Antibody substitutions against a Breznakia recombinase

The target is the DNA invertase Pin-like site-specific DNA recombinase from Breznakia.

Target sequence: MTKIKFIAVYTHEGNGTNHLTDHEDCYAFLGAYELKYGTKNYAEKDIESEEKPQLLDLQYDMRDGLVSLVVVSELSRLATTKTELKNYLNIFKENNIGLVSLKEKIEIDFEDSIKQ

Starting antibody Fv, numbered sequentially along each chain: VH: QVQLVQSGAEVKKPGASVKVSCKASGYTFTSYDITWVRQAPGQGLEWMGWILPDFGLANYAQRLQGRVTMTTDTSTSTAYMELRSLRSDDTAVYYCARIGPSPNNGNADYFDPWGQGTLVTVSS VL: DIQMTQSPSSLSASVGDRVTITCRASQSISNYLNWYQQKPGKAPKLLISAASSLQSGVPSRFSGSGSGTDFTLTISSLQPDDFATYYCQQDNVYSDTFGQGTKLEIK

Backbone model:
Amino acid sequence: MTKIKFIAVYTHEGNGTNHLTDHEDCYAFLGAYELKYGTKNYAEKDIESEEKPQLLDLQYDMRDGLVSLVVVSELSRLATTKTELKNYLNIFKENNIGLVSLKEKIEIDFEDSIKQ
Amino acid sequence: QVQLVQSGAEVKKPGASVKVSCKASGYTFTSYDITWVRQAPGQGLEWMGWILPDFGLANYAQRLQGRVTMTTDTSTSTAYMELRSLRSDDTAVYYCARIGPSPNNGNADYFDPWGQGTLVTVSS
Amino acid sequence: DIQMTQSPSSLSASVGDRVTITCRASQSISNYLNWYQQKPGKAPKLLISAASSLQSGVPSRFSGSGSGTDFTLTISSLQPDDFATYYCQQDNVYSDTFGQGTKLEIK
């Protein structure tokens, strides 16, 4: 059985309009493109907690080969240190996962990730 | 000996672009990251951004977003910083620096060593 | 972005004096703060990393302290070689911000 790939949208949606802005901005970005894959939203509800259960679920799905692209509104959603960021970049590289971060205007392997 | 050697001084007109090189030696280039910092005459240090040579990923200071591009050539152990649409207030000494590892004992990235600096003058 | 504010902007002191330079962050940065010394016409030189870790080769009269938002650099007994401008720098993955600098002049 072939696993179904999807585009992962990782958002911080605790309280306040800032986190609704994450979701709106990420999906507005994707809506400009013709996508081969569906999307799955990983939304953190408690952004003050050091526990990131949605990020942990995303990591599982990435290592399981289910994720083609990760979309975030800014890099700080994934990591607060450079070491932490590099760990995610390695996971992306090892699993052929693209990255989009809207604030920094970063697109890594974007075109391939939305088609294959 | 870890060393960063930058390209020479440049004089540019407003609207032009400049590309400064920073050649690294004495260490494994892809094991450390590179930052760029500039300093206008008589002014303080302004962080411009960093680049991760392993990933080709750069992050820029918000003020410079859209005008700056940082790249590396790992085959020559050289980092580049290009600043476009130059204005007179871009006149500065431009430094590259190696970003030290974030060791468990320090936890903070720091800039060591620094290149010698490259003066870019933007005048009509 | 995190704002870094240094105090004072300039300072005159005599050889042998104890000198203190402060740096305040607009929000907590834990101990992710570095101190640099810059002499005219030269690149900056790292003195202290992680608020208090003295870099190899830096004289022991230099020390750093603080965490959170308030940090200090102390020179316990000022020497003629210490005439320079000093910068604090917070290390944030997404914005590395320098203080505006403190120019130290020796009387």
């Amino acid at each position: 059985m072939t696993k179904i790939k999807f585009i992962a949208v990782y958002t911080h949606e605790g309280n306040g309009t800032n986190h609704l802005t994450d979701h709106e901005d990420c999906y507005a970005f994707l809506g400009a493109y013709e996508l081969k894959y569906g999307t799955k939203n990983y939304a953190e509800k408690d952004i003050e907690s050091e526990e990131k259960p949605q990020l942990l679920d995303l990591q599982y799905d990435m290592r399981d080969g289910l994720v083609s692209l990760v979309v975030v509104s800014e890099l700080s959603r994934l990591a607060t240190t450079k070491t932490e960021l590099k760990n995610y970049l390695n996971i992306f590289k090892e699993n052929n996962i693209g990255l989009v971060s809207l604030k920094e205007k970063i697109e890594i392997d974007f075109e391939d990730s939305i088609k294959q | 000996q870890v060393q960063l050697v930058q390209s020479g001084a440049e004089v540019k007109k407003p609207g032009a672009s400049v590309k400064v090189s920073c050649k690294a030696s004495g260490y494994t280039f892809t094991s450390y990251d590179i930052t760029w910092v500039r300093q206008a005459p008589g002014q303080g240090l302004e962080w411009m951004g960093w680049i991760l040579p392993d990933f080709g990923l750069a992050n820029y200071a918000q003020r410079l977003q859209g005008r700056v591009t940082m790249t590396t050539d790992t085959s020559t152990s050289t980092a580049y910083m290009e600043l476009r649409s130059l204005r007179s207030d871009d006149t500065a000494v431009y430094y590259c620096a190696r970003i030290g590892p974030s060791p468990n004992n320090g936890n903070a990235d720091y800039f060591d060593p620094w290149g010698q600096g490259t003066l870019v003058t933007v005048s009509s | 972005d995190i704002q870094m504010t240094q105090s004072p902007s300039s300072l005159s002191a005599s050889v042998g004096d104890r000198v203190t330079i402060t740096c305040r962050a607009s929000q907590s940065i834990s101990n992710y703060l570095n101190w640099y010394q810059q002499k005219p016409g030269k690149a900056p030189k790292l003195l202290i990393s992680a608020a208090s870790s003295l870099q190899s080769g830096v004289p022991s009269r230099f020390s750093g302290s603080g965490s959170g938002t308030d940090f200090t650099l102390t020179i316990s007994s000022l020497q003629p070689d210490d005439f320079a401008t000093y910068y604090c720098q917070q290390d944030n993955v997404y914005s590395d911000t320098f203080g505006q600098g403190t120019k130290l002049e020796i009387k």

All structures and effects on binding described here are predicted by computation; none has been measured.

The first mutant carries heavy A58F and N59S in CDR-H2, where the alanine grazes target I106 and the asparagine grazes target E104. It ranks far worse than the starting design, which remains the incumbent. Neither new residue holds a steady contact, and the antibody shifts. Heavy D54 and D109 gain polar contacts, but heavy L52 leaves target K86 and light V93 leaves target K82. Either substitution could be responsible.

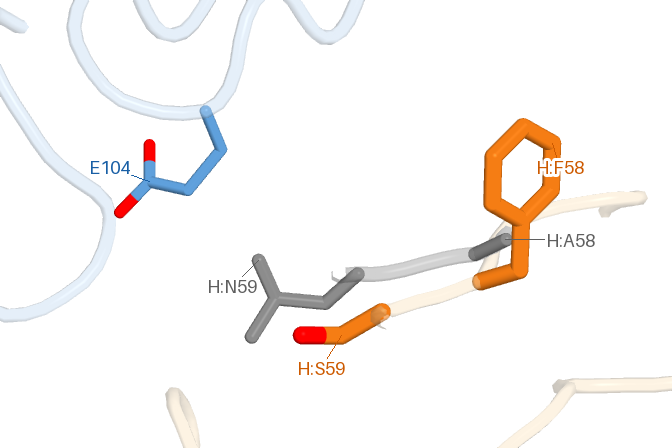
Heavy A58F and N59S near target E104, with old side chains in gray, new ones in orange and target residues in blue. Dashes in these pictures mark polar contacts in a single prediction; the text counts only contacts that most of the models share.

Light V93Y and Y94M alter CDR-L3. The valine rests against target T81 and K82, while the tyrosine lies against target L75, S76 and A79 and hydrogen-bonds to the backbone of L75 and A79. Predicted affinity is about unchanged, and the incumbent stays. Light M94 only brushes the target, but light Y93 covers target A79 through K82 and bonds to the A79 backbone. One tyrosine may be compensating for the loss of the other.

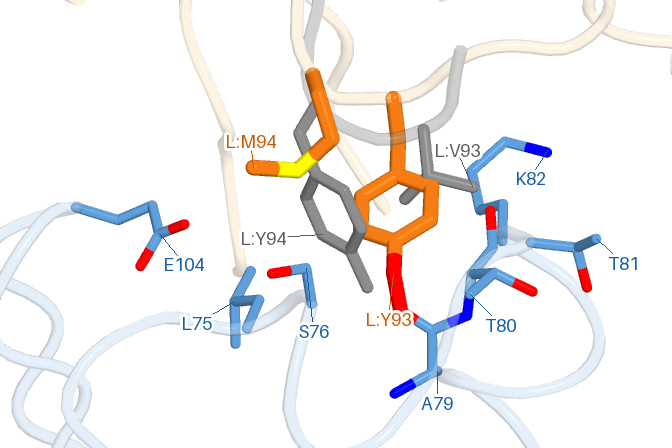
Light V93Y and Y94M with target L75, S76, A79 through K82, and E104.

Heavy N59R puts a long, positive side chain where asparagine lightly touches target E104. The mutant ranks worse. Arginine forms no salt bridge with the glutamate, and the pose moves, separating heavy L57 from target L89 and heavy F55 from target N90. Contacts gained elsewhere apparently do not repay the lost packing.

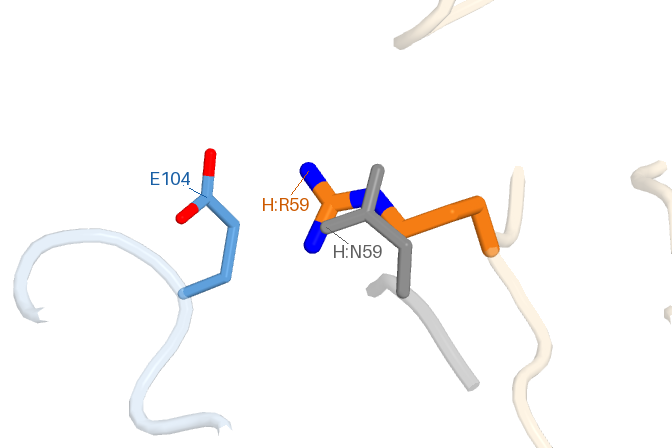
Heavy N59R beside target E104.

Next come heavy G106K, at a CDR-H3 glycine with no lasting target contact, and light Y94A, which removes the tyrosine bonded to the backbone of target L75 and A79. Predicted affinity rises, and this mutant becomes the incumbent. Heavy K106 finds no steady partner, and light A94 merely skims target E104. The antibody settles differently, however: heavy W50 reaches target L75, and heavy D109 hydrogen-bonds to target T83 and the K82 backbone. Removing the bulky ring may permit this seating, although the lysine's share cannot be separated.

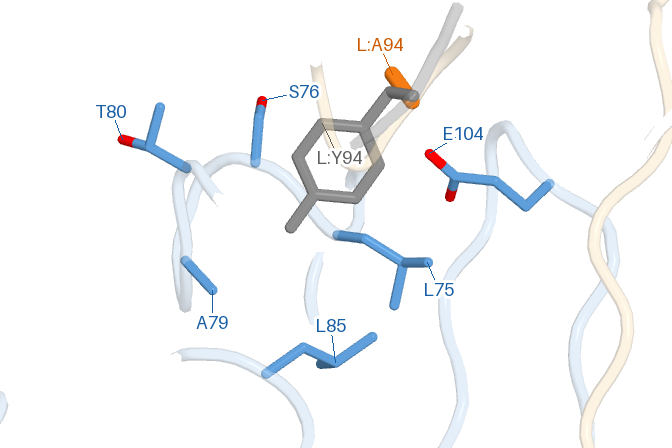
Light Y94A among target L75, S76, A79, T80, L85 and E104.

Heavy L52I changes a CDR-H2 leucine lying against target K86, and light A94Y restores tyrosine in place of the alanine near target E104. Together they are predicted to diminish binding. The tyrosine recovers its bond to target A79, and the isoleucine touches target K82 and K86, but heavy W50, F55 and I99 lose their packing with target L75, K86 and K82, respectively. The tyrosine may compete with heavy W50 for the same surface, though the isoleucine could also contribute.

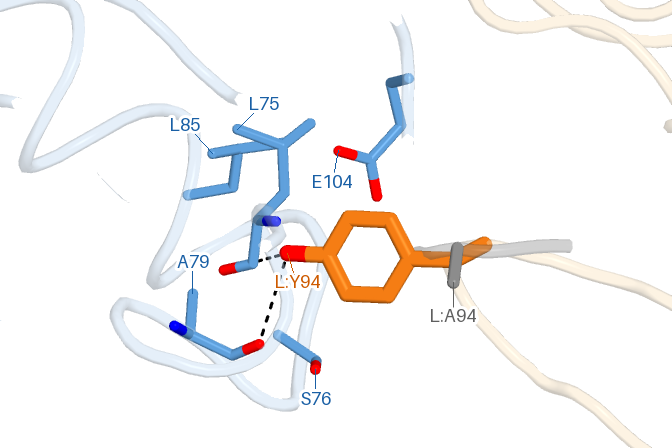
Light A94Y with target L75, S76, A79, L85 and E104.

Light Y32R replaces a CDR-L1 tyrosine that covers target T80 and T81. It comes with light V93Y, at a valine that now nestles among target L75, S76, T80, T81 and L85 and shares a backbone hydrogen bond with T80. The pair ranks worse. Light R32 retains only target T81, while light Y93 keeps the backbone bond but packs only against target S76. Light D91 also loses its salt bridge to target K82. Tyrosine, tolerated at light 93 earlier alongside methionine, may fit the present pose less well.

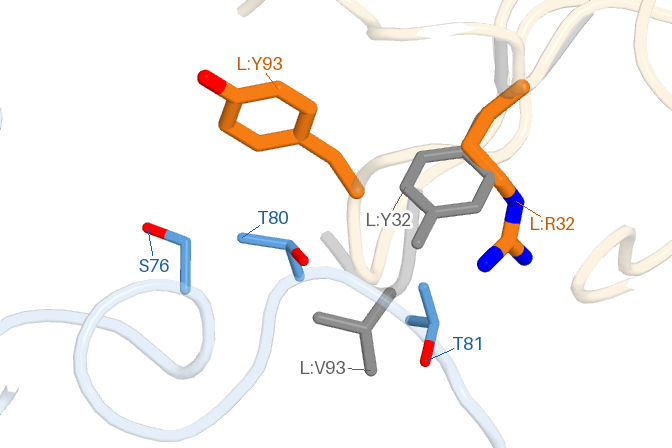
Light V93Y and Y32R near target S76, T80 and T81, with the old binder laid onto the new pose.

Heavy N105Y changes a CDR-H3 residue without a stable contact, while light D96R reverses the charge of an aspartate salt-bridged to target K82. Predicted affinity falls. The tyrosine only grazes target T83 and N87. Target K82 loses its bridges to light 96 and light D91, although it gains one to heavy D33. Placing a positive charge beside this lysine is the likelier cause, but the substitutions are not tested apart.

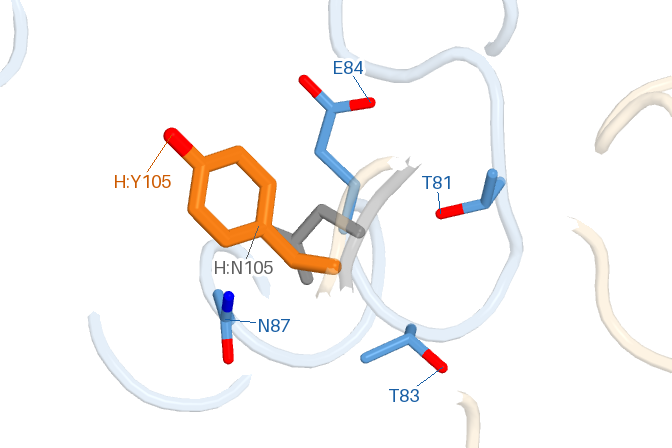
Heavy N105Y with target T81, T83, E84 and N87.

Light V93E, made alone, places a carboxylate where valine meets target L75, S76, T80, T81 and L85. This mutant ranks far worse. Glutamate keeps only the threonines and loses the backbone bond to target T80. Heavy W50 also parts from target L75, and heavy D109 loses its hydrogen bonds. A site lined partly by leucines probably offers a charged group too little in return for the water it must shed.

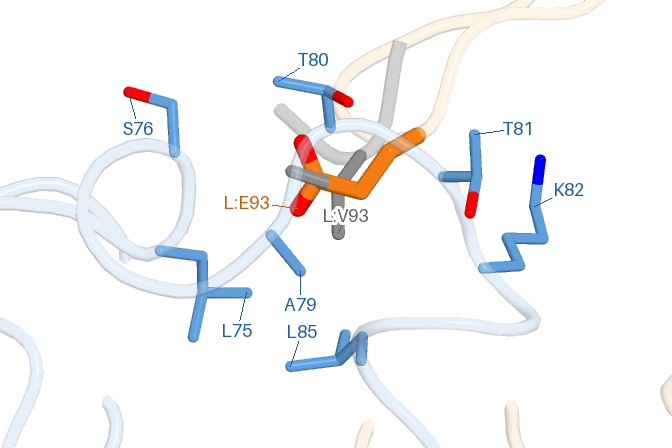
Light V93E among target L75, S76, A79 through K82, and L85.

In CDR-H1, heavy S31T adds a methyl group to a serine in marginal contact with target K86. The ranking is essentially level, so serine stays. Threonine is just as peripheral, and a new bond from heavy D109 to the target T83 backbone brings no evident benefit.

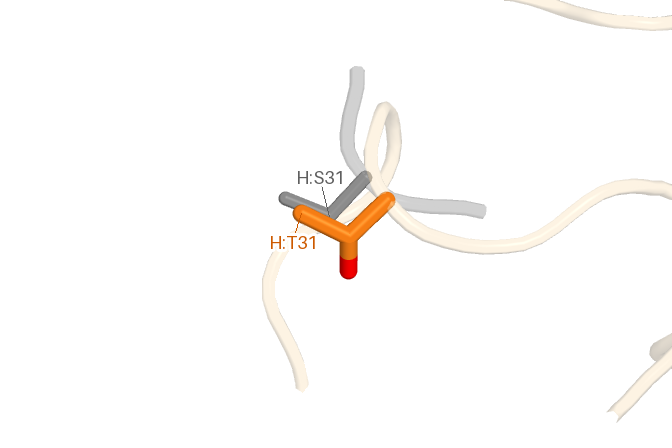
Heavy S31T, with no target residue near enough to be drawn.

Heavy D109E lengthens the CDR-H3 aspartate that hydrogen-bonds to target T83 and the K82 backbone. The substitution is predicted to boost binding and joins the incumbent. Glutamate preserves those bonds, adds one to the T83 backbone, lies against target T81 and K82, and forms a salt bridge with K82. Heavy D54 also gains a bridge to target K86. The extra methylene seems to supply the reach for a closer fit at the start of this target helix.

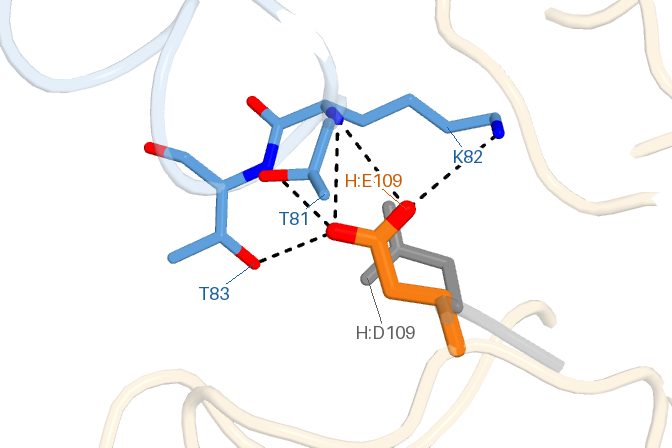
Heavy D109E with target T81, K82 and T83.

Heavy L57A shortens a CDR-H2 leucine that sits against target L89 and I106, and light N92Y enlarges a CDR-L3 asparagine at the fringe of target T80 and K82. Predicted affinity falls sharply. Alanine touches target I108 in place of the leucine's partners. The tyrosine meets target T80, but neighboring light V93 loses target L75. Hydrophobic contact thus suffers on both chains, which plausibly explains the drop.

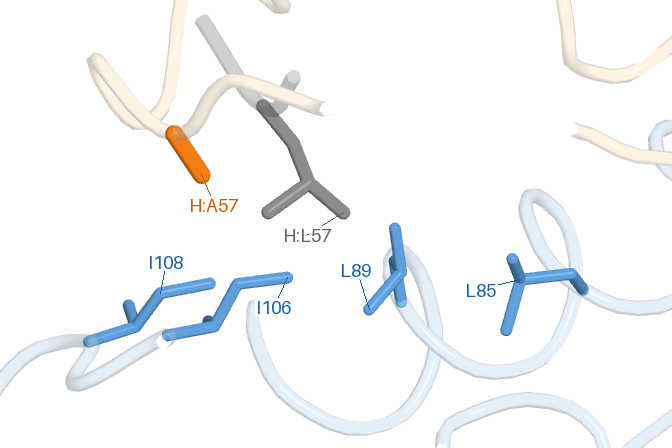
Heavy L57A with target L85, L89, I106 and I108.

Heavy L57H and light N92D revisit the same leucine on target L89 and I106 and the same asparagine near target T80 and K82. The result ranks worse than the incumbent. Light D92 gains a backbone hydrogen bond with target K82, but histidine, like alanine, trades the leucine's partners for target I108. Both mutants suggest that this nonpolar patch prefers leucine, although neither isolates the position.

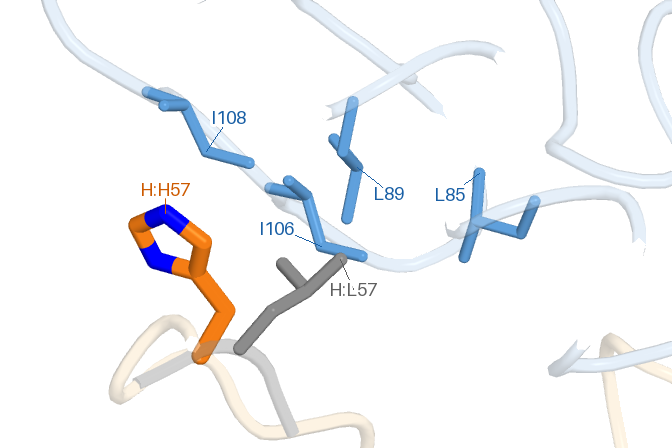
Heavy L57H with target L85, L89, I106 and I108.

Light N92Y is now paired with light V93S, changing both the asparagine that skirts target T80 and K82 and the valine seated by target L75 and L85. A large fall in predicted affinity follows. Tyrosine rests on target T81, while serine gives up the valine's packing and backbone bond and scarcely reaches target K82. Heavy W50 again loses target L75. Serine is probably too small and polar for this site, though the tyrosine may add to the cost.

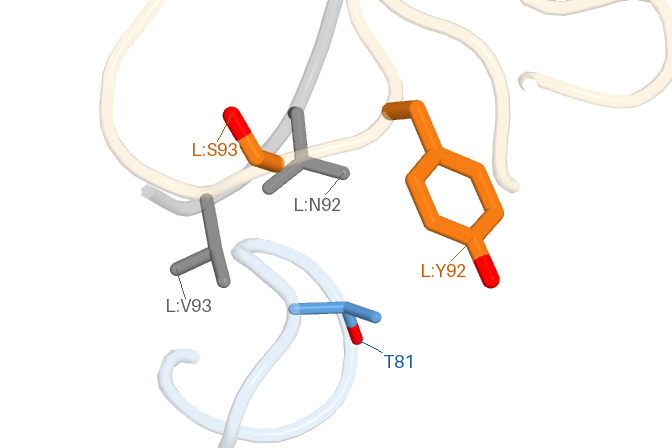
Light V93S and N92Y near target T81, with the old binder laid onto the new pose.

Heavy L52W and N59H bring rings into CDR-H2, replacing the leucine against target K86 and the asparagine that brushes target E104. The mutant ranks far worse. Tryptophan spreads over target K82, L85, K86 and L89, and histidine settles against E104. However, heavy D54 and F55 lose target K86, and heavy E109 loses its bond to the K82 backbone. The added bulk appears to displace interactions worth more than those it creates.

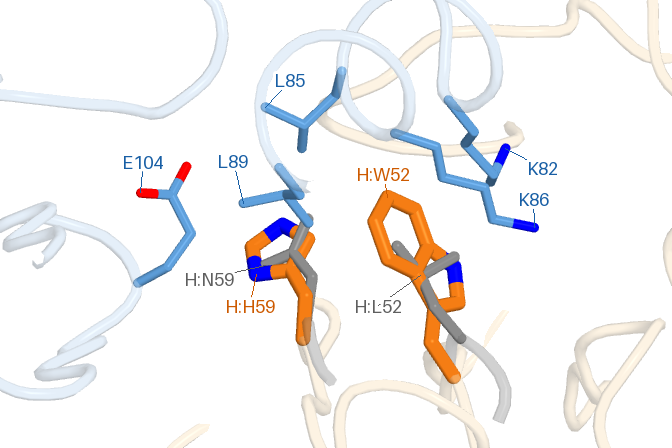
Heavy L52W and N59H with target K82, L85, K86, L89 and E104.

Heavy E109H replaces the glutamate that spans target T81 to T83 and bridges to K82, while light D96E lengthens another acid paired with that lysine. This mutant ranks better and becomes the incumbent. Histidine forgoes the salt bridge and backbone bonds, but lies against target K82 and T83 and still hydrogen-bonds to T83. Light E96 maintains its bridge, and heavy N107 gains a hydrogen bond to target T81. Fit may matter more than charge at heavy 109, at least with light E96 present, but neither substitution can be credited alone.

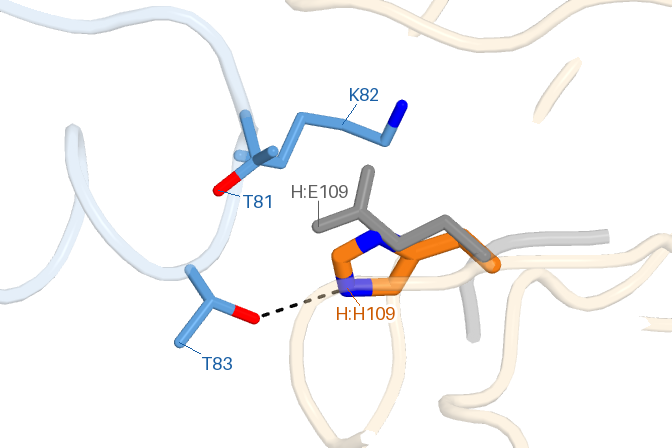
Heavy E109H with target T81, K82 and T83.

Heavy F55M exchanges a CDR-H2 ring lying across target K86, L89, N90 and K93 for a flexible chain. The change is predicted to diminish binding, so phenylalanine stays. Methionine retains only target L89, which suggests that covering this helix face takes breadth as well as hydrophobicity.

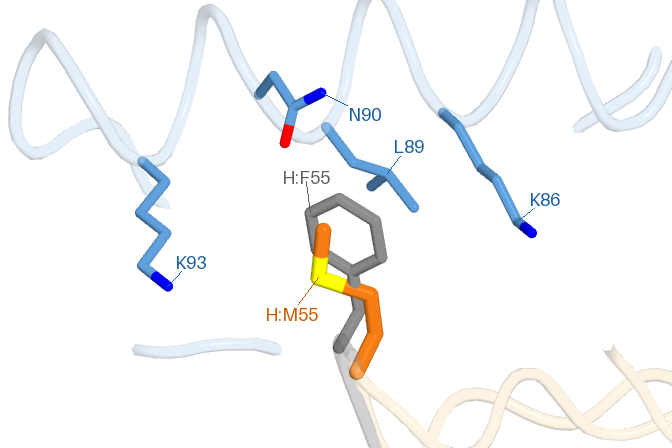
Heavy F55M with target K86, L89, N90 and K93.

The best design overall carries heavy G106K and D109H with light Y94A and D96E. It ranks far better than the start, and its interface is predicted with confidence.

Final sequence: VH: QVQLVQSGAEVKKPGASVKVSCKASGYTFTSYDITWVRQAPGQGLEWMGWILPDFGLANYAQRLQGRVTMTTDTSTSTAYMELRSLRSDDTAVYYCARIGPSPNNKNAHYFDPWGQGTLVTVSS VL: DIQMTQSPSSLSASVGDRVTITCRASQSISNYLNWYQQKPGKAPKLLISAASSLQSGVPSRFSGSGSGTDFTLTISSLQPDDFATYYCQQDNVASETFGQGTKLEIK

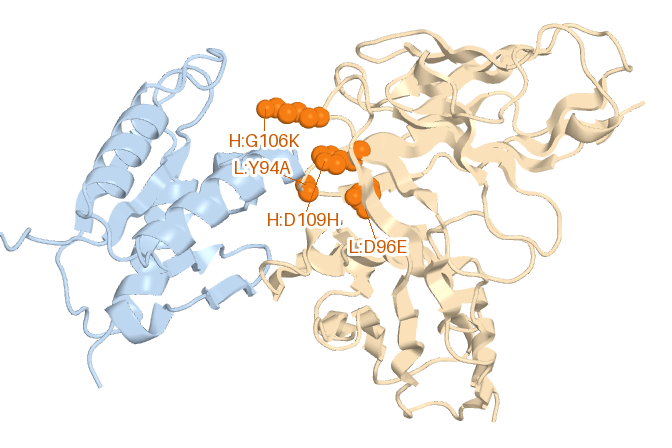
The final complex, with the target in pale blue, the antibody in pale orange and side chains that differ from the start as orange spheres.

Against this target, the predictions favor a binder that surrounds target K82. Acids at light 91 and 96 pair with its charge, while heavy W50, L52 and I99 lie against it. Heavy 109 does best with a side chain that reaches far enough to pack against that lysine while hydrogen-bonding to target T83: glutamate, or histidine together with light E96. Nearby, heavy K106 bonds through a backbone contact with target T83, heavy N107 bonds to target T81, and heavy D33 pairs with target K86.

The predictions also favor closely fitted nonpolar residues: a compact valine at light 93 by target L75 and L85, a broad phenylalanine at heavy 55 along the helix, and leucine at heavy 57 on target L89 and I106. A small residue at light 94 accompanies the preferred pose. They disfavor glutamate at light 93, methionine at heavy 55 and arginine at heavy 59. On the less direct evidence of paired substitutions, they also argue against serine at light 93, tyrosine at light 92, a positive charge at light 96 and added bulk at heavy 52 or 58.